Q: A tryptophan sits among aromatic and arginine side chains at this site. The target is a reverse transcriptase zinc-binding domain-containing protein from Nicotiana, or possibly one domain of it.

Target sequence: MDTPKHDSWLVRKIFEARKWLVAGIQELKTYVTQGKYNISKVYTSIQPQFPKVLWKALFITQGILPRHQFALWMAIHQRLATVDRLTKWGILVPKSCVLCTTDEEETHDHLFFECPYSKFIWQNLLSLFVTDRQIGRWQEEVEWLSTKIRSRNIQWKILGSAFAAAVYHIWTERNLRRFQNTRKENRDRVREIVLNCTLWEKDTVNGGQY

Starting minibinder: MKVEELFEEMVELISKEGPSEEEFDKQISKILKSIIESDDEEEIEDLEDLAEQLVLIYNLIFE

Predicted complex (target, then binder):
């Protein structure tokens, strides 16, 4: 069904935009999953290098919003439809990252966290909890944080929630810029994440008290 | 739950007047549970597509 029968023009507008996006994603999924010989699957073996036990703690931390949790799931499995993946499947889209002005190609590693936009977000969140830590590559950040969140210290669990939120907000901003021509500053996204973490801490420490 | 049932629930959610952020998050959580419990790659991909659509619609309404 291309357009719902409902009288809501907002719902119709969502389905029209969705049709374009779904078609692109479906083509990519077909290429990735059809063949036993898919070369991109060989290069995405980084995911098998993370034992499920290691990153699972990040994923199941209590208090993570479901949409943040889904974004984290997709990022950990490197299934986000970044432009480098779309290009491999013959889908022609502008290659440059829409979050920064450096003319860098949009890849998973660029988005998380080589891009100045995304680096600002994760660095500012990280610096609230840890001094003197430099942001490494995606794999290093996942591995490091997964180890820390197994601690009983609630501050690490809050940072884990902030990490999932950062992944969600970065991918959301990328999509908003490409498909809806709207944008937020990275500092505004940091502020939203921090506010959510503050509410999370109050709920956890005080058993739901504000 | 099957992909078709989750898709029908999604359509029902987005067709009503004034869906809440909590209703979107509950639906995403249902889909994510089905993804985690599945070992059928084709089913997982369909469920991931469905959840991604729901997040995009959430962003259109609330962002």
């Amino acid at each position: 069904m291309d357009t719902p029968k409902h009288d809501s023009w907002l719902v119709r507008k969502i389905f029209e935009a969705r049709k374009w996006l779904v078609a692109g994603i479906q083509e990519l999924k077909t290429y990735v999953t059809q063949g036993k010989y898919n070369i991109s699957k060989v290069y995405t073996s980084i995911q098998p290098q993370f034992p499920k036990v290691l990153w699972k703690a990040l994923f199941i931390t209590q208090g993570i919003l479901p949409r943040h949790q889904f974004a984290l799931w997709m990022a950990i499995h490197q299934r986000l439809a970044t432009v480098d993946r779309l290009t491999k499947w013959g889908i022609l889209v502008p290659k440059s990252c829409v979050l920064c002005t450096t003319d860098e190609e949009e890849t998973h590693d660029h988005l998380f966290f080589e891009c100045p936009y995304s680096k600002f977000i994760w660095q500012n969140l990280l610096s609230l909890f840890v001094t003197d830590r430099q942001i490494g590559r995606w794999q290093e950040e996942v591995e490091w944080l997964s180890t820390k969140i197994r601690s009983r210290n609630i501050q690490w669990k809050i940072l884990g929630s902030a990490f999932a939120a950062a992944v969600y907000h970065i991918w959301t901003e990328r999509n908003l810029r490409r498909f809806q021509n709207t944008r937020k500053e990275n500092r505004d996204r940091v502020r939203e994440i921090v506010l959510n973490c503050t509410l999370w801490e109050k709920d956890t420490v005080n058993g739901g008290q504000y | 739950m099957k992909v078709e049932e989750l898709f029908e629930e999604m359509v029902e959610l987005i067709s009503k007047e004034g869906p809440s952020e909590e209703e979107f998050d509950k639906q995403i959580s249902k889909i994510l549970k089905s993804i985690i419990e599945s070992d059928d790659e084709e089913e997982i991909e369909d469920l991931e597509d469905l959840a991604e659509q729901l997040v995009l619609i959430y962003n259109l309404i609330f962002e």

What kind of evidence is there?

A: All structures and outcomes are computed, with none measured by experiment. Each round mutates the parent, the best binder so far.

Q: Is Glu52→Tyr, in the binder's third helix, a gain or a loss?

A: A predicted loss. Glutamate rests against target Phe70. Tyrosine keeps that contact and reaches target Leu21, but the binder shifts, and its Leu32 leaves target Phe59. The rigid ring may fit poorly.

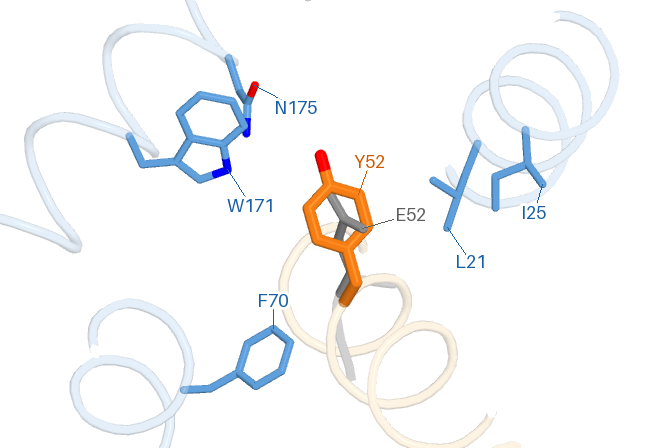
Glu52→Tyr near target Leu21 and Phe70, with the old side chain gray, the new one orange and target residues blue. In every panel, a dashed line is a polar contact in that particular model; the text counts only contacts that most of the models share.

Q: What happens with Glu52→Asp?

A: Predicted binding gets weaker. Aspartate still meets target Phe70, though the binder shifts again. A short, charged side chain probably suits this greasy surface less well.

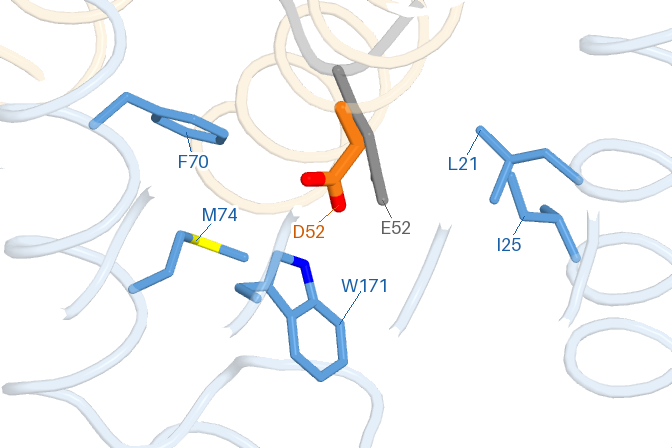
Glu52→Asp near target Phe70 and Met74.

Q: Does Ile28→Ala/Glu45→Asp reduce binding?

A: Yes, sharply, in the prediction. Ile28, in the second helix, lies against target Pro66 and Arg67, while Glu45, in the third, touches target Lys29. The variant has no reliable placement. Lost hydrophobic bulk is a plausible cause, but either mutation could be responsible.

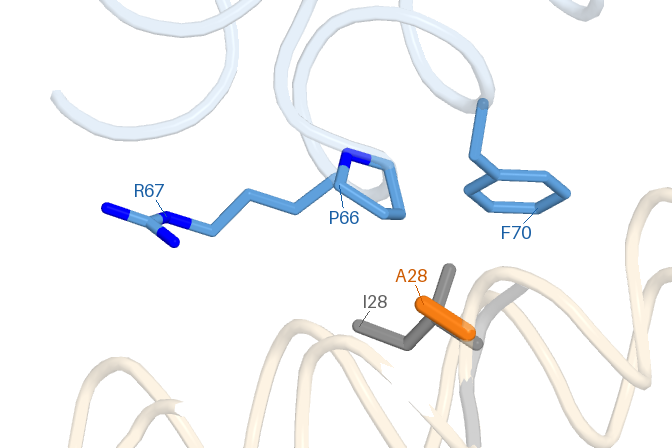
Ile28→Ala, laid onto the parent's pose, near target Pro66 and Arg67.

Q: Is Asp25→Glu a gain or a loss?

A: A large predicted loss. Asp25, in the second helix, sits against target Pro66 and forms a salt bridge with target Arg67. Glutamate keeps the charge, yet no convincing complex emerges, suggesting that side-chain length matters here.

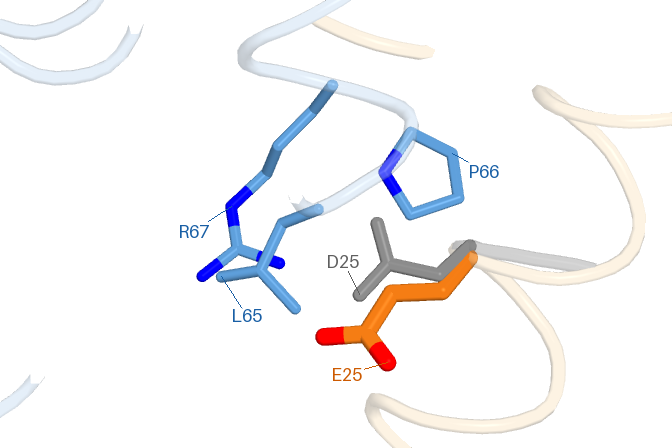
Asp25→Glu, laid onto the parent's pose, near target Pro66 and Arg67.

Q: What does Ile57→Leu do?

A: Predicted binding is roughly unchanged, so the parent stays. This third-helix position trades target Ile14 for Ala17 and Leu21 as the binder shifts. One hydrophobic contact seems to substitute for another.

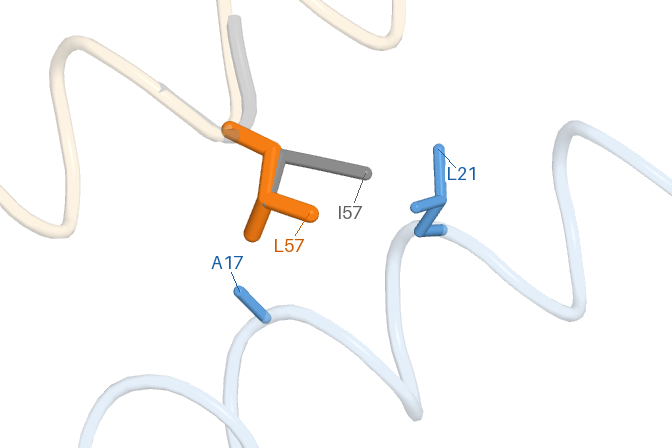
Ile57→Leu near target Ala17 and Leu21, with the old binder laid onto the new pose.

Q: Does Asp25→Tyr/Glu45→Tyr weaken binding?

A: Yes, greatly, by the prediction. Both acids become bulky, neutral rings, and the model cannot place the binder with confidence. Removing the salt bridge to target Arg67 may explain it, though the change beside target Lys29 could contribute.

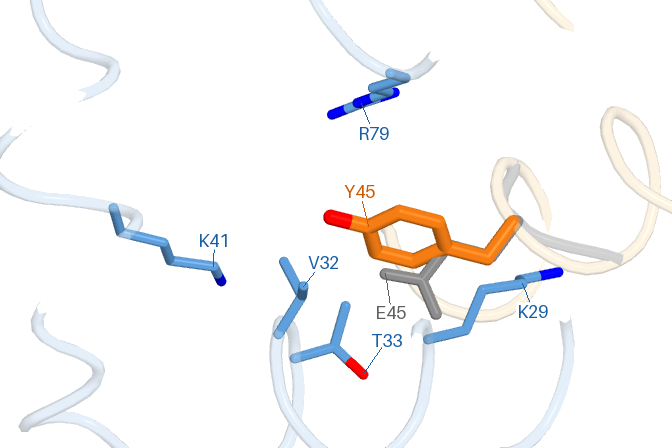
Glu45→Tyr, laid onto the parent's pose, near target Lys29 and Arg79.

Q: Is Ser29→Gly/Ile36→Phe, in the second helix, a gain or a loss?

A: A predicted gain, and it becomes the parent. Serine leans on target Pro66, which glycine only grazes. Isoleucine touches target Phe59 and Trp73, phenylalanine just Trp73. Binder Glu45 also gains a salt bridge with target Arg79. Pairing aromatic rings may help, but neither mutation is tested alone.

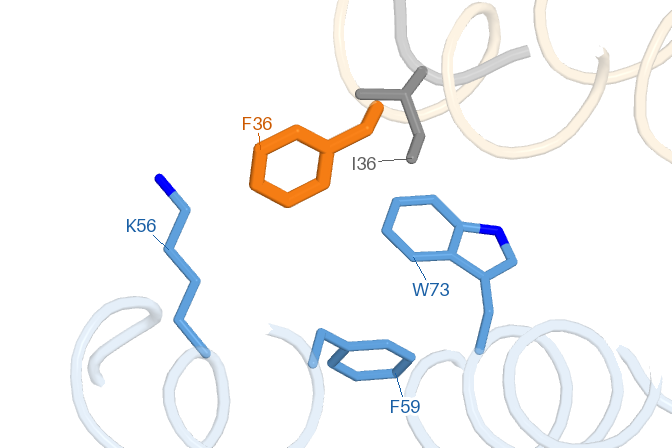
Ile36→Phe near target Phe59 and Trp73.

Q: What happens with Asn59→Arg/Leu60→Gln?

A: Predicted binding gets much weaker. Near the end of the third helix, Asn59 hydrogen-bonds to target Tyr168, and Leu60 contacts target Ala17 and Gln180. The variant's placement is uncertain, so it is unclear whether the long, charged arginine or the lost leucine matters more.

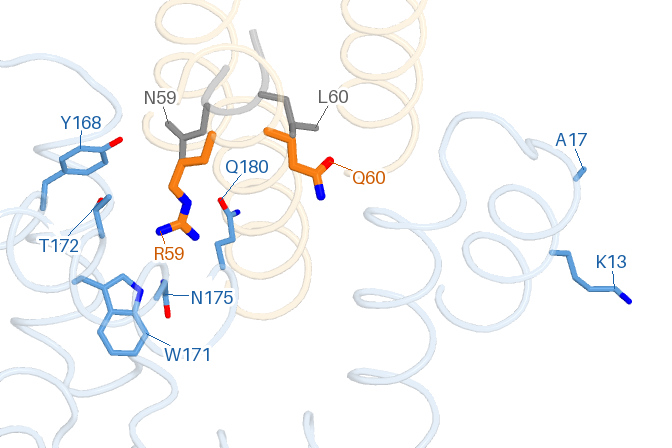
Asn59→Arg/Leu60→Gln near target Ala17, Tyr168 and Gln180.

Q: Does Ser34→Ala reduce binding?

A: No, predicted binding holds, and the parent stays. Neither side chain at this second-helix position makes lasting contact with the target. Elsewhere, binder Glu45 loses its bridge to target Arg79 at no evident cost.

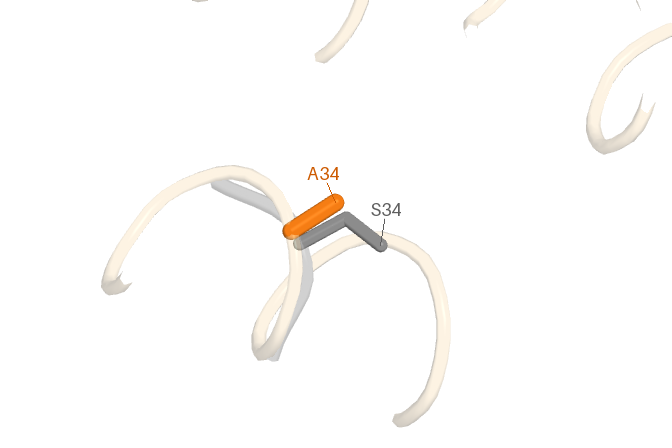
Ser34→Ala, with no target residue close enough to draw.

Q: Is Ala51→Gly/Glu52→Met a gain or a loss?

A: A predicted gain, and both mutations carry forward. Glycine largely gives up alanine's contact with target Phe70. Methionine keeps glutamate's contact with that ring and adds target Met74, Leu80 and Ala81. A flexible, nonpolar chain plausibly fits where tyrosine and aspartate fare poorly, although the glycine may share the credit.

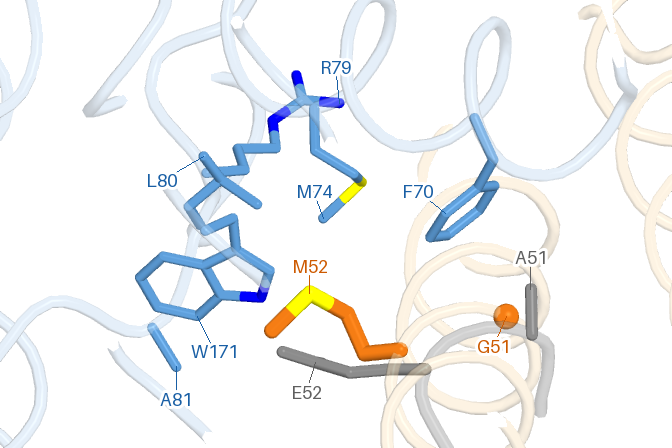
Ala51→Gly/Glu52→Met near target Phe70, Met74, Leu80 and Ala81.

Q: What does Asp25→Tyr/Ile31→Met do?

A: Predicted binding falls steeply, leaving no dependable pose. In this parent, Asp25 has both the salt bridge and a hydrogen bond to the backbone of target Arg67, while Ile31 merely brushes target Phe70. That makes the lost aspartate the likelier cause.

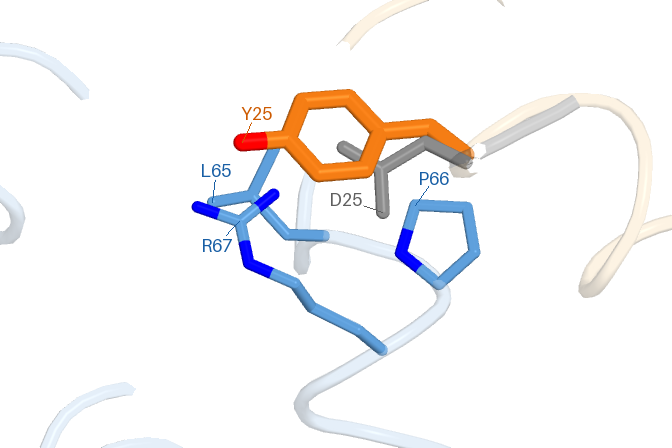
Asp25→Tyr, laid onto the parent's pose, near target Pro66 and Arg67.

Q: Does Leu56→Val/Glu63→Tyr weaken binding?

A: Yes, the predicted drop is large. Leu56, in the third helix, reaches target Trp20, Leu21, Asn175 and Phe179; the shorter valine holds none of them steadily. At the binder's tail, tyrosine still touches target Thr172 and Leu176, but loses glutamate's hydrogen bond to target Tyr168 and salt bridge to Arg189. Either loss could matter.

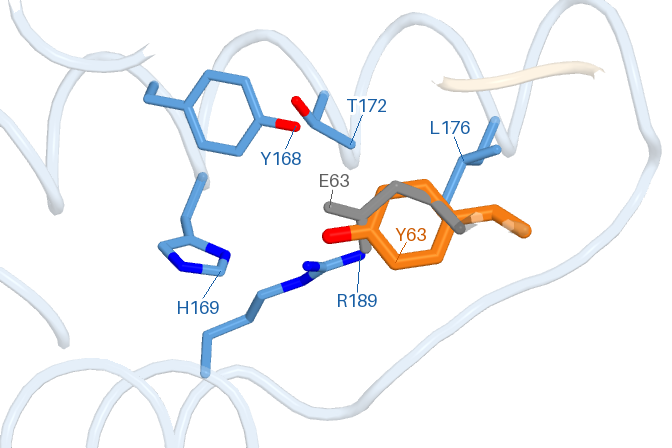
Glu63→Tyr near target Tyr168, Thr172 and Arg189, with the old binder laid onto the new pose.

Q: Is Asn59→Gln a gain or a loss?

A: A predicted gain, making this the parent. Asparagine hydrogen-bonds to target Tyr168, Thr172 and Asn175. Glutamine keeps the bonds to Thr172 and Asn175 and lies against Tyr168 instead. Binder Glu63 also settles against that ring, losing its bridge to target Arg189. The longer amide seems to add packing while still serving its polar neighbors.

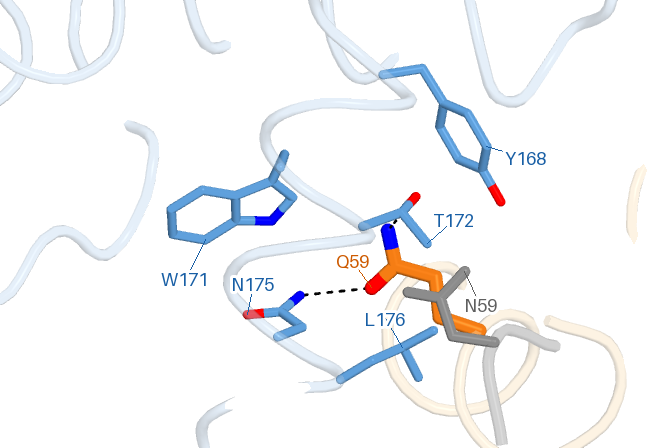
Asn59→Gln near target Tyr168, Thr172 and Asn175.

Q: What happens with Glu41→Gly?

A: Predicted binding gets far weaker. Glu41, early in the third helix, forms a salt bridge with target Arg79, and with glycine the model finds no trustworthy arrangement. Glycine removes the charge and may also loosen the helix.

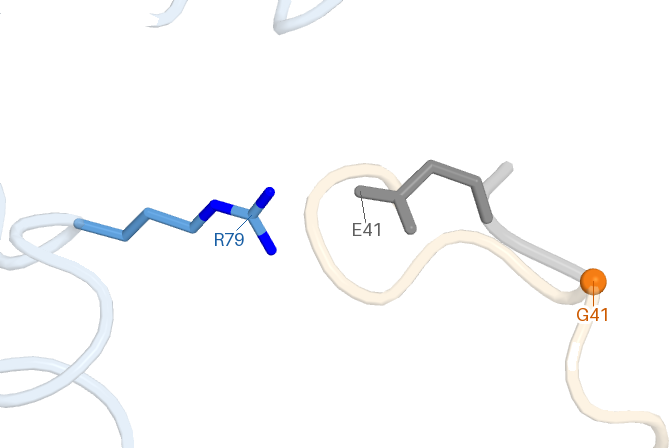
Glu41→Gly, laid onto the parent's pose, near target Arg79.

Q: Does Glu48→Leu reduce binding?

A: Yes, heavily, in the prediction. Like glutamate, leucine at this third-helix position lies against target Trp73, Met74 and Arg79. However, it cannot hydrogen-bond to Trp73 or form the salt bridge with Arg79, and binder Asp25 loses its backbone bond to target Arg67. Packing alone appears insufficient here.

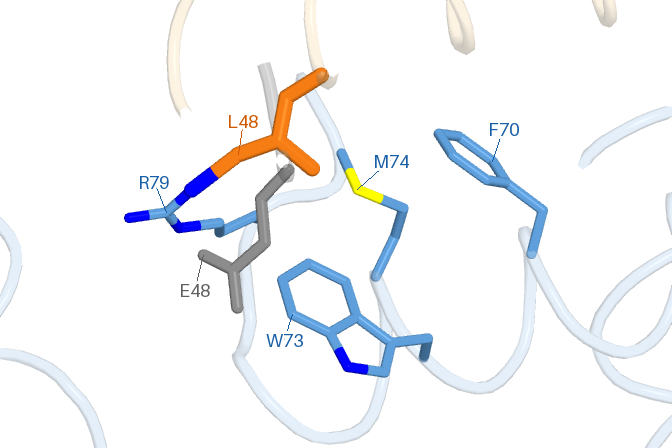
Glu48→Leu near target Trp73, Met74 and Arg79.

Q: Is Asp25→Trp/Leu32→Gln a gain or a loss?

A: A large predicted loss, with the binder sitting differently. Tryptophan leaves target Pro66 and Arg67 for Trp73, His77 and Arg79. Leu32, in the second helix, contacts target Pro66, Gln69 and Phe70; glutamine instead meets target Met74, Leu80 and Ala81 and hydrogen-bonds to the backbone of Arg79 and Ala81. The new contacts apparently cannot replace the old, though the mutations' separate effects are unknown.

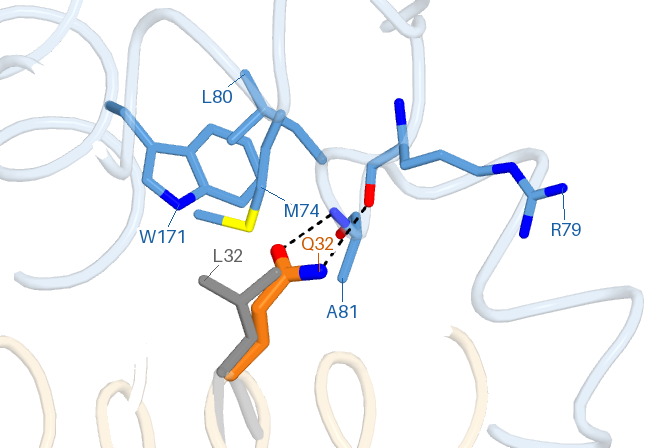
Leu32→Gln near target Met74, Arg79 and Ala81, with the old binder laid onto the new pose.

Q: Which design is best overall?

A: The one carrying Ser29→Gly/Ile36→Phe/Ala51→Gly/Glu52→Met/Asn59→Gln. Its predicted binding is far better than the starting design's, and its interface is modelled with confidence.

Final sequence: MKVEELFEEMVELISKEGPSEEEFDKQIGKILKSIFESDDEEEIEDLEDLGMQLVLIYQLIFE

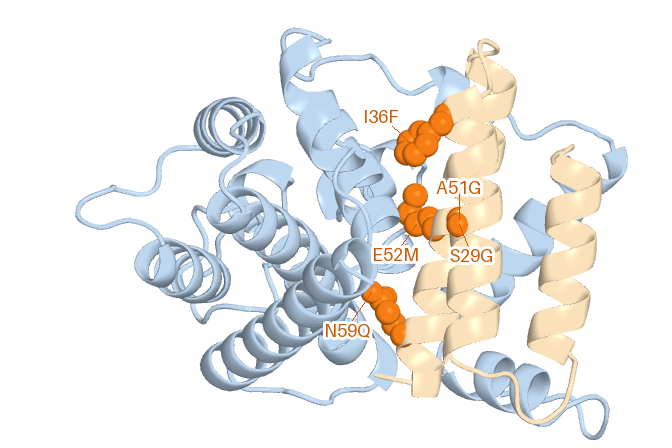
The final complex, with the target pale blue, the binder pale orange and side chains that differ from the start as orange spheres.

Q: What does this target want from a binder?

A: The predictions favor acids facing its arginines: Asp25 at target Arg67, and Glu41 and Glu48 at target Arg79, with Glu48 also bonding to target Trp73.

They favor nonpolar side chains over target Pro66, Phe70, Trp73 and Met74, supplied by binder Ile28, Leu32, Phe36 and Met52, although the evidence for these comes largely from paired mutations. Farther along, they favor the amide of Gln59 against target Tyr168, Thr172 and Asn175, and keeping binder Leu56 and Glu63 nearby.

Binder positions 34 and 57 tolerate the conservative swaps tried. The predictions disfavor replacing Asp25, even with glutamate, removing the acids at 41 or 48, and putting tyrosine or aspartate at 52.